Fitting a nanobody to the small subunit of exodeoxyribonuclease 7

A helical surface covered in charges poses an awkward chemical problem. Its lysines, arginines and glutamates are already comfortable in water, so a binder that covers them must supply polar partners of its own while also finding nonpolar surface to bury. The target here was the exodeoxyribonuclease 7 small subunit from the Bacteroidota/Chlorobiota group, and the binder was a 114-residue nanobody. All structures and outcomes below were predicted by a model, and none was checked by experiment.

The target sequence: MSKKEQKNSFESSLKRLEKIVETLEQGEVSLEDSLSLFEEGIHLSKECLETLNKAELKIKQLTKNLNGKFQLTDFEEQ

The starting nanobody: QVQLVESGGGLVQVGGSLRLSCVVSGSIDDDYTMGWYRQAPGKRREMVADIYSSGSTRYAGSVKGRFTISRDNAKKTSYLQMNNVKPEDTGVYYCRLMLNGVYWGQGTQVTVSS

The predicted pose of the binder on its target:
């Protein structure tokens, strides 16, 4: 899988999240449908957070390589 | 007007395979989620699989490793590949579309026979 496909996946999730929020804000959807849309939003938010966490880890690894020394600042959080 | 049409249901032997399709009629963009639900006689409708606009998927535990959901955005179609089917997979399978609301198909019967 190319990096272009991964970026499109994250951006697709954000775009869908924006539409979900807009739909819920209009208040024209039934309670049952609103709960379903909200659940979808939670799933997409989780995916976005996982992608950001992966990017953060990669940045820490690159920072270690650039400095030539091992950096543990955010690495030690459990 | 958005409509969902399921197809591909029928009789299948235990251990066999079946592929369900769901086509969305109408002009919509790719910012939607599709899924498959099923309902056995005397039971409530339950989630089987979802495929999100990102392409990521989610499965009920009872079908993981046996069923695969996929989508073709050009055809506005979702597929549910059912492999190694079991008697408990018998039921009416419904397509679900998440767009500016929730839309359901009419359902397609899947019957697993021994």

Residues are numbered sequentially along each chain, without an antibody numbering scheme. One helical stretch of the target presented basic Lys15, Arg16 and Lys19, while another presented acidic Asp33, Glu39, Glu40 and Glu47, interspersed with Leu37, His43 and Leu44. The nanobody met them with its three binding loops, CDR1, CDR2 and CDR3. Each candidate was made from, and compared with, the best design so far, called the baseline.

The first candidate, Y52T + V102I, came out far behind in the prediction. The binder's Tyr52, in CDR2, had rested against target Glu40, His43 and Leu44, and its Val102, in CDR3, against Asp33. Now the model could not place the nanobody reliably. Losing a broad aromatic ring seemed the more drastic change, but the pair could not separate the two effects.

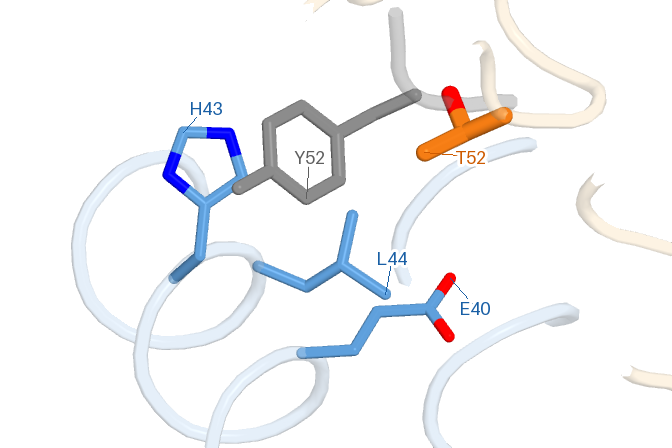
Y52T beside target Glu40, His43 and Leu44, with the old side chain in gray, the new one in orange and target residues in blue. Throughout, dashed lines are the polar contacts of just the one model drawn; the description keeps to bonds found in a majority of the models.

With Y52S + L99Q, predicted binding was greatly reduced, and again no dependable complex emerged. Serine was too short to cover the surface under Tyr52. The binder's Leu99, in CDR3, had made a backbone hydrogen bond to target Arg16, which glutamine could in principle have kept.

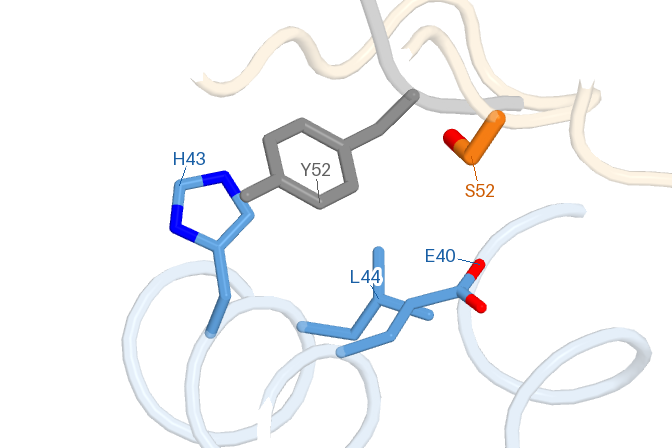
Y52S with target Glu40, His43 and Leu44.

D29E + S56G was expected to reduce affinity. Asp29 in CDR1 had formed a salt bridge with target Lys19, whereas the longer glutamate found no stable partner despite carrying the same charge. In CDR2, Ser56 had hydrogen-bonded to target His43 and Glu47, and glycine, lacking the hydroxyl, only grazed Glu47. Either loss could have contributed.

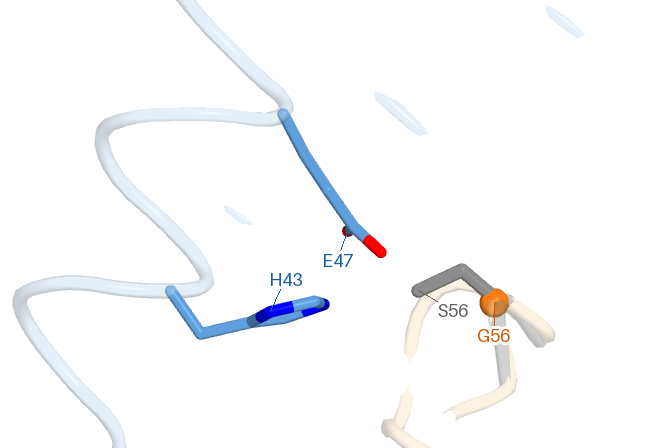
S56G with target His43 and Glu47.

D31K + S53T left predicted binding about the same. The binder's Asp31 had lain against target Lys15 and Arg16, with a salt bridge to the former and a backbone hydrogen bond to the latter. Lysine gave up those bonds and leaned on target Ser12 and Lys15. In CDR2, Thr53 settled against Ser12 and Arg16, which serine had only skimmed, so a gain there may have offset a loss.

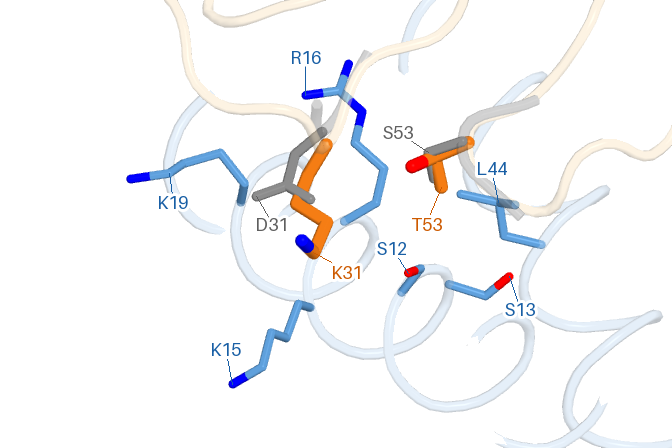
D31K + S53T among target Ser12, Lys15, Arg16 and Lys19.

S53V + N100K also finished roughly level in the prediction. Valine made close contact with target Ser12, Ser13 and Arg16. In CDR3, however, Asn100, which had brushed target Thr23 and Val29, became a positive charge near the equally positive target Lys19. The binder's Asp31 also stopped nestling against Lys15. Better packing and charge repulsion may have cancelled out.

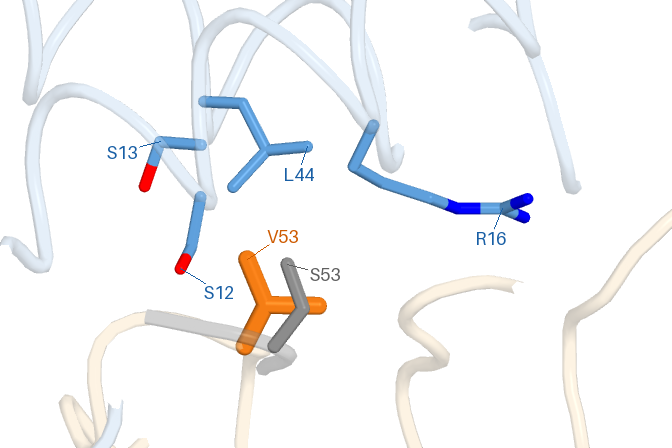
S53V with target Ser12, Ser13, Arg16 and Leu44.

Y52R + S53R was predicted to weaken binding severely, and it yielded no trustworthy arrangement of the two proteins. Arginine at binder position 52 might seem a natural partner for target Glu40, but it lacked the flat ring of tyrosine. The other arginine brought bulk and positive charge close to target Arg16.

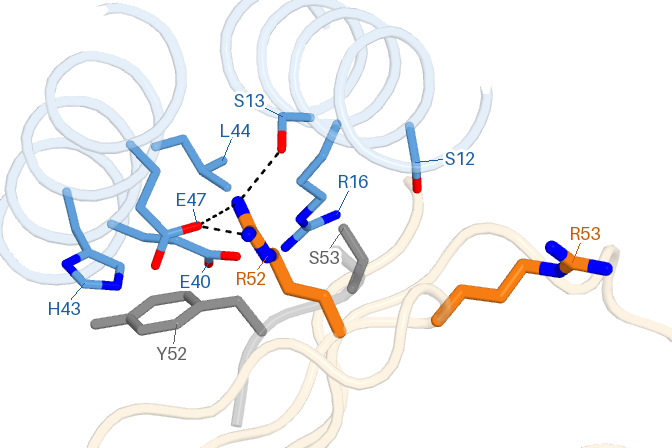
Y52R + S53R with target Ser12, Arg16, Glu40, His43, Leu44 and Glu47.

L99G + N100V fell far behind in the prediction, with the nanobody's placement left uncertain. The binder's Leu99 had bonded to target Arg16 through its backbone, and Asn100 had made only glancing contacts. Glycine may have loosened the loop that presented that backbone, although valine could have disturbed it too.

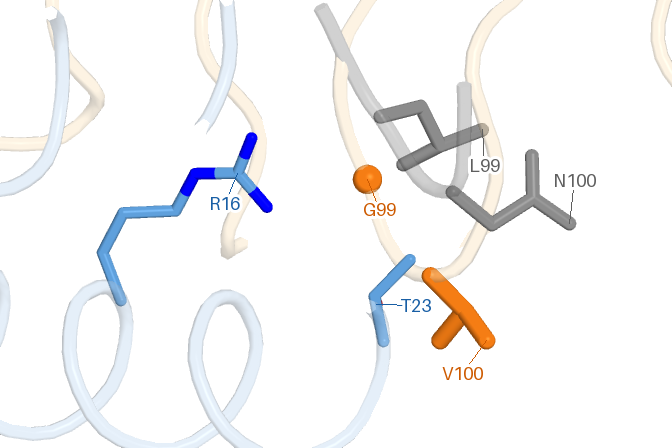
L99G + N100V near target Arg16 and Thr23.

S53G + L99D was likewise expected to hurt badly, and the model settled on no convincing complex. Glycine removed the small side chain that had skimmed target Ser12 and Arg16. Aspartate offered a negative charge near Arg16, but apparent charge complementarity was not enough to sustain this pair.

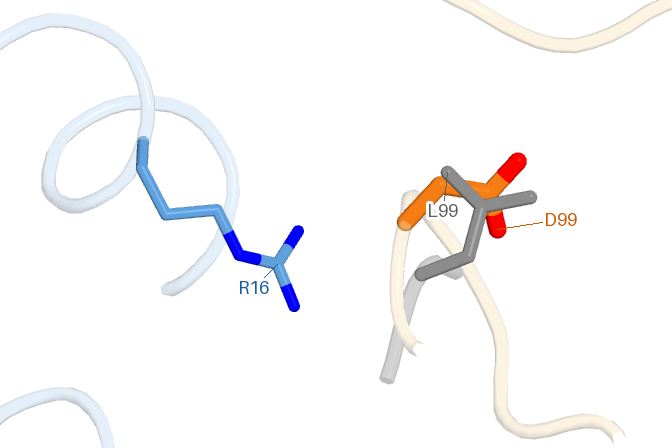
L99D beside target Arg16.

The single replacement T33A reduced predicted binding. Thr33 in CDR1 had both hydrogen-bonded to target Glu40 and fitted against it, while alanine hardly reached it. The binder's Asp31 also lost its snug contact with Lys15. The threonine hydroxyl probably mattered because a partly covered carboxylate needs a donor in place of water.

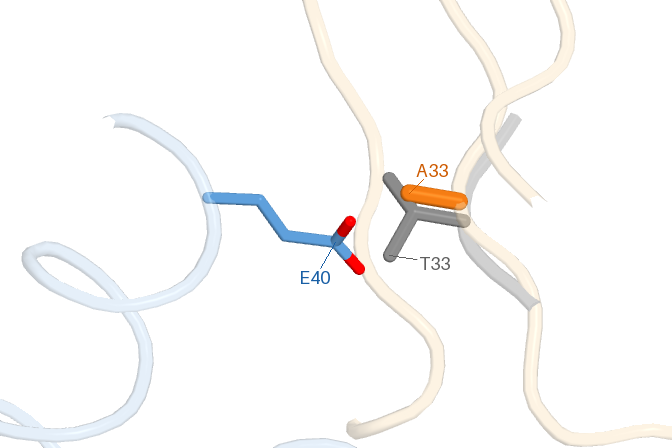
T33A beside target Glu40.

For Y32T + S56Y, predicted binding was sharply reduced, and no reliable binding position was found. Tyr32 in CDR1 had made little contact with target Arg16, though it may have supported its own loop. The new Tyr56 put a large ring where a small hydroxyl had served target His43 and Glu47.

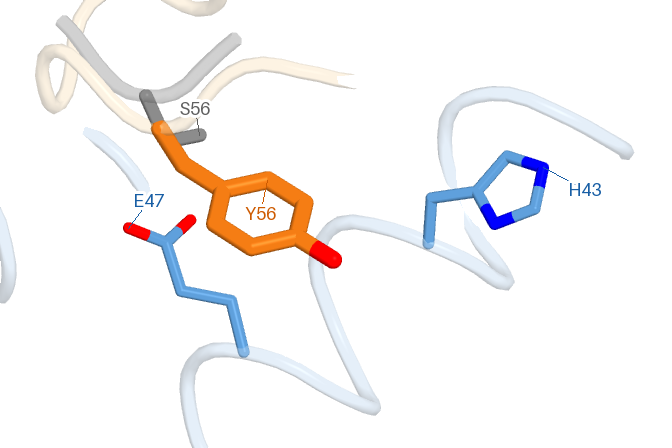
S56Y with target His43 and Glu47.

S53V on its own was expected to enhance affinity. Where serine had only skimmed target Ser12 and Arg16, valine sat against Ser13, Arg16 and Leu44. Its branched, nonpolar side chain plausibly filled space between the leucine and the hydrocarbon part of the arginine. The result also suggested that N100K had masked this benefit earlier. S53V was carried forward into the new baseline.

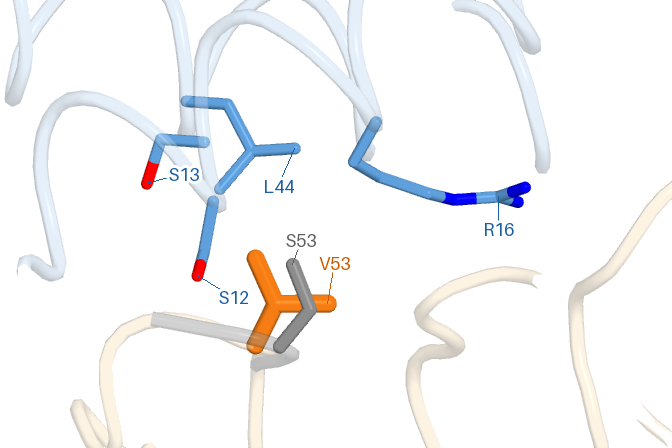
S53V among target Ser12, Ser13, Arg16 and Leu44.

On that baseline, L99P was predicted to weaken binding greatly, leaving the model unsure where the nanobody belonged. Proline restricts backbone geometry, so it may have bent CDR3 out of the shape in which Leu99 bonded to target Arg16. A residue that binds through its backbone can still be sensitive to its side chain.

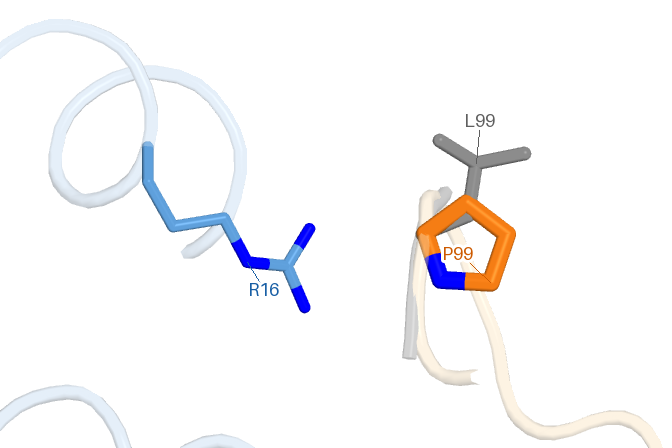
L99P beside target Arg16.

M98S came out behind in the prediction. Met98 in CDR3 had lain along target Ser36, Leu37 and Glu40 while its backbone bonded to Arg16. Serine hydrogen-bonded to Arg16 and Glu40 but gave up that packing. Elsewhere, binder Arg45 gained a salt bridge to target Glu32, binder Trp104 bonded to Asp33, and Val53 shifted from Leu44 toward Ser12. The added polar contacts apparently could not repay the lost nonpolar burial.

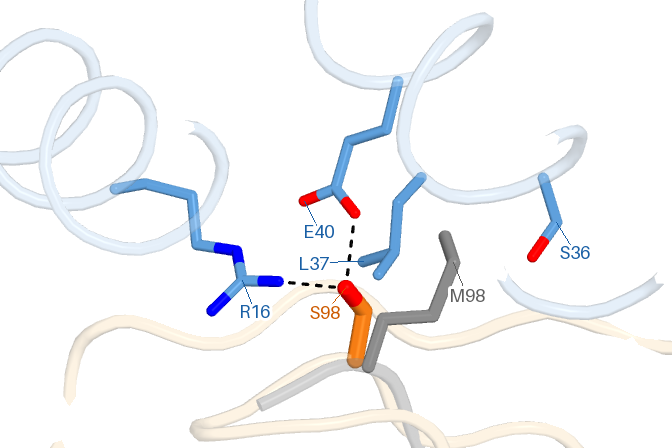
M98S with target Arg16, Ser36, Leu37 and Glu40.

Tested alone, S56Y was expected to reduce affinity substantially. The ring leaned on target Glu47, but serine's hydrogen bonds to His43 and Glu47 disappeared. The binder's Tyr52 came away from Glu40, and Val53 left Leu44 for Ser12. New contacts from binder Arg58 to His43 and from the Val102 backbone to Asp33 did not compensate, suggesting that the bulk had unseated CDR2.

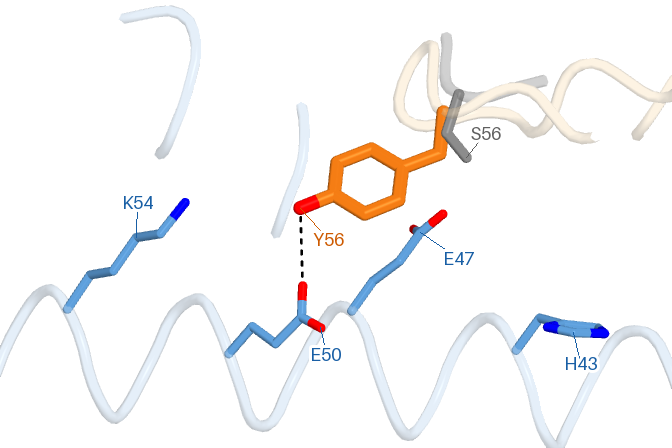
S56Y with target His43, Glu47, Glu50 and Lys54.

Y52G was predicted to hurt greatly, and the complex could no longer be modelled with confidence. This replacement isolated the loss of the binder ring that had covered target Glu40, His43 and Leu44. Together with the earlier threonine, serine and arginine candidates, it pointed to Tyr52 as an anchor.

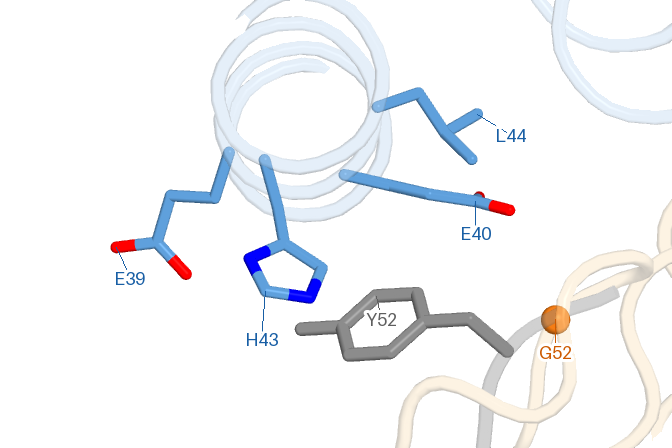
Y52G with target Glu39, Glu40, His43 and Leu44.

With S54Y, predicted binding dropped steeply. Ser54 in CDR2 had hydrogen-bonded to target Glu47. Tyrosine touched more of the target, lying against Ser9, Leu44 and Glu47 and bonding to His43, but the bond to Glu47 was gone and the binder's Val53 again moved from Leu44 toward Ser12. The ring may have won its contacts at the expense of a better-fitting arrangement.

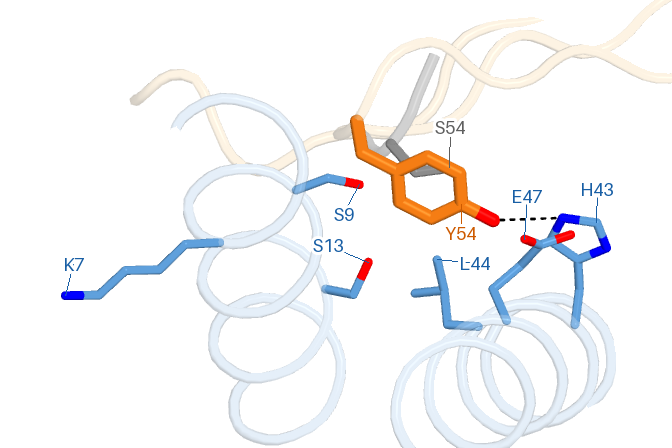
S54Y with target Ser9, His43, Leu44 and Glu47.

V53T + V102N was predicted to weaken binding. Threonine, shaped like valine but more polar, contacted target Ser12 and Arg16 and let go of Ser13 and Leu44. Asn102 exchanged valine's packing against target Asp33 for hydrogen bonds to Asp33 and Ser36. The binder's Tyr52 gained a bond to Glu39, while Met98 slipped off Glu40. As with M98S, extra hydrogen bonds did not seem to make up for lost packing.

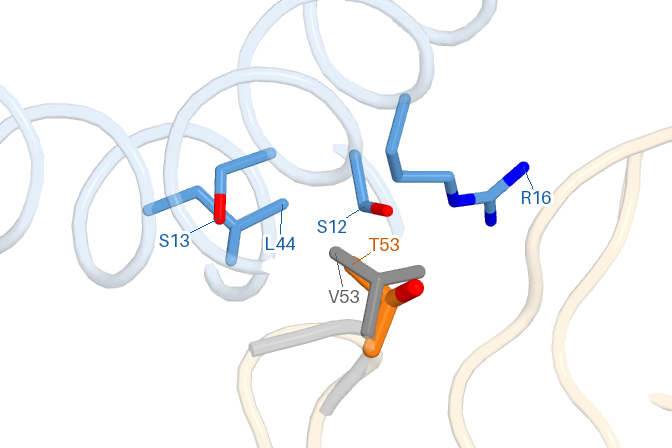
V53T with target Ser12, Ser13, Arg16 and Leu44.

Predicted binding was improved by D31S + L99Y. In this baseline the binder's Asp31 had only weak contact with target Ser12, Lys15 and Arg16, whereas serine fitted against Arg16 and made a backbone hydrogen bond to it. Tyr99 kept leucine's backbone bond to Arg16 and also reached target Lys19, both resting on it and hydrogen-bonding to it. Tyrosine suits lysine, offering a ring for the hydrocarbon chain and a hydroxyl for the amine. Val53 gained contact with Ser12 as well. Neither replacement could be credited alone, and both entered the baseline.

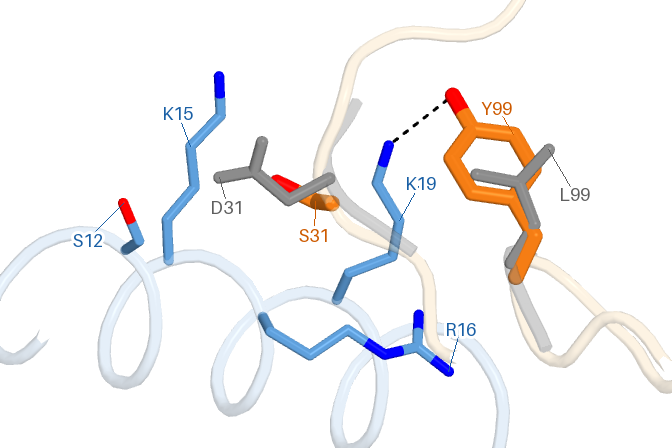
D31S + L99Y with target Ser12, Lys15, Arg16 and Lys19.

M98I + Y99L landed far behind in the prediction. Both binder residues kept their backbone bonds to target Arg16, but leucine lost tyrosine's hold on Lys19. Isoleucine touched target Leu37 in place of methionine's Ser36 and Glu40, perhaps because its branched chain could not follow the same path. A new backbone bond from binder Val102 to Asp33 did not rescue the pair.

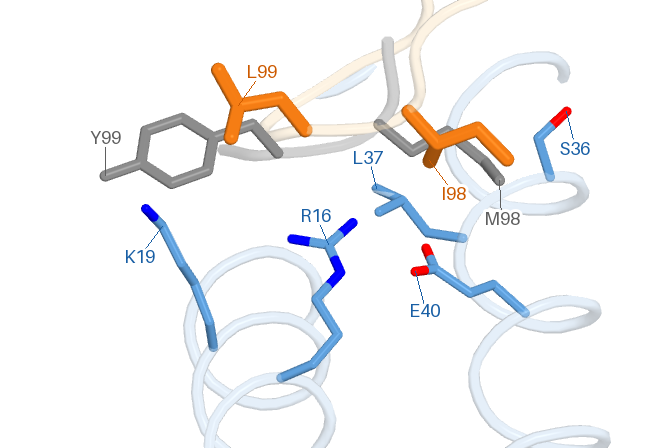
M98I + Y99L with target Arg16, Lys19, Ser36, Leu37 and Glu40.

The best design overall carried D31S + S53V + L99Y. It came out far ahead of the starting nanobody in the prediction, although its modelled interface was only moderately confident.

The final sequence: QVQLVESGGGLVQVGGSLRLSCVVSGSIDDSYTMGWYRQAPGKRREMVADIYVSGSTRYAGSVKGRFTISRDNAKKTSYLQMNNVKPEDTGVYYCRLMYNGVYWGQGTQVTVSS

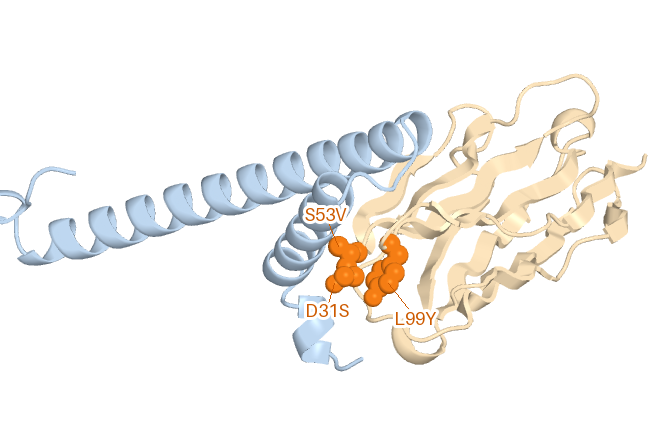
The whole final complex, with the target in pale blue, the binder in pale orange and the side chains that differ from the start as orange spheres.

For this target, the predictions favored a few well-fitted packing residues surrounded by short polar ones. On the binder, that meant the aromatic ring of Tyr52 over target Glu40, His43 and Leu44, a compact nonpolar Val53 between Arg16 and Leu44, and a long, flexible Met98 along Ser36 and Glu40. Small hydroxyl side chains suited the target's glutamates, with Thr33 serving Glu40 and Ser54 and Ser56 serving Glu47. On the basic side, the favored combination was Ser31 with Tyr99, whose backbones engaged target Arg16 while the tyrosine reached Lys19. Salt bridges from binder Asp29 to Lys19 and from Arg58 to Glu39, along with Val102 against Asp33, completed the interface, though their individual worth was not isolated.

The predictions argued against removing the ring at binder position 52, putting bulky rings at 54 or 56, stripping the hydroxyl from 33, and placing proline at 99 or, less certainly, a positive charge at 100. They also gave no reward for trading close packing for additional hydrogen bonds, even on a surface this rich in charge.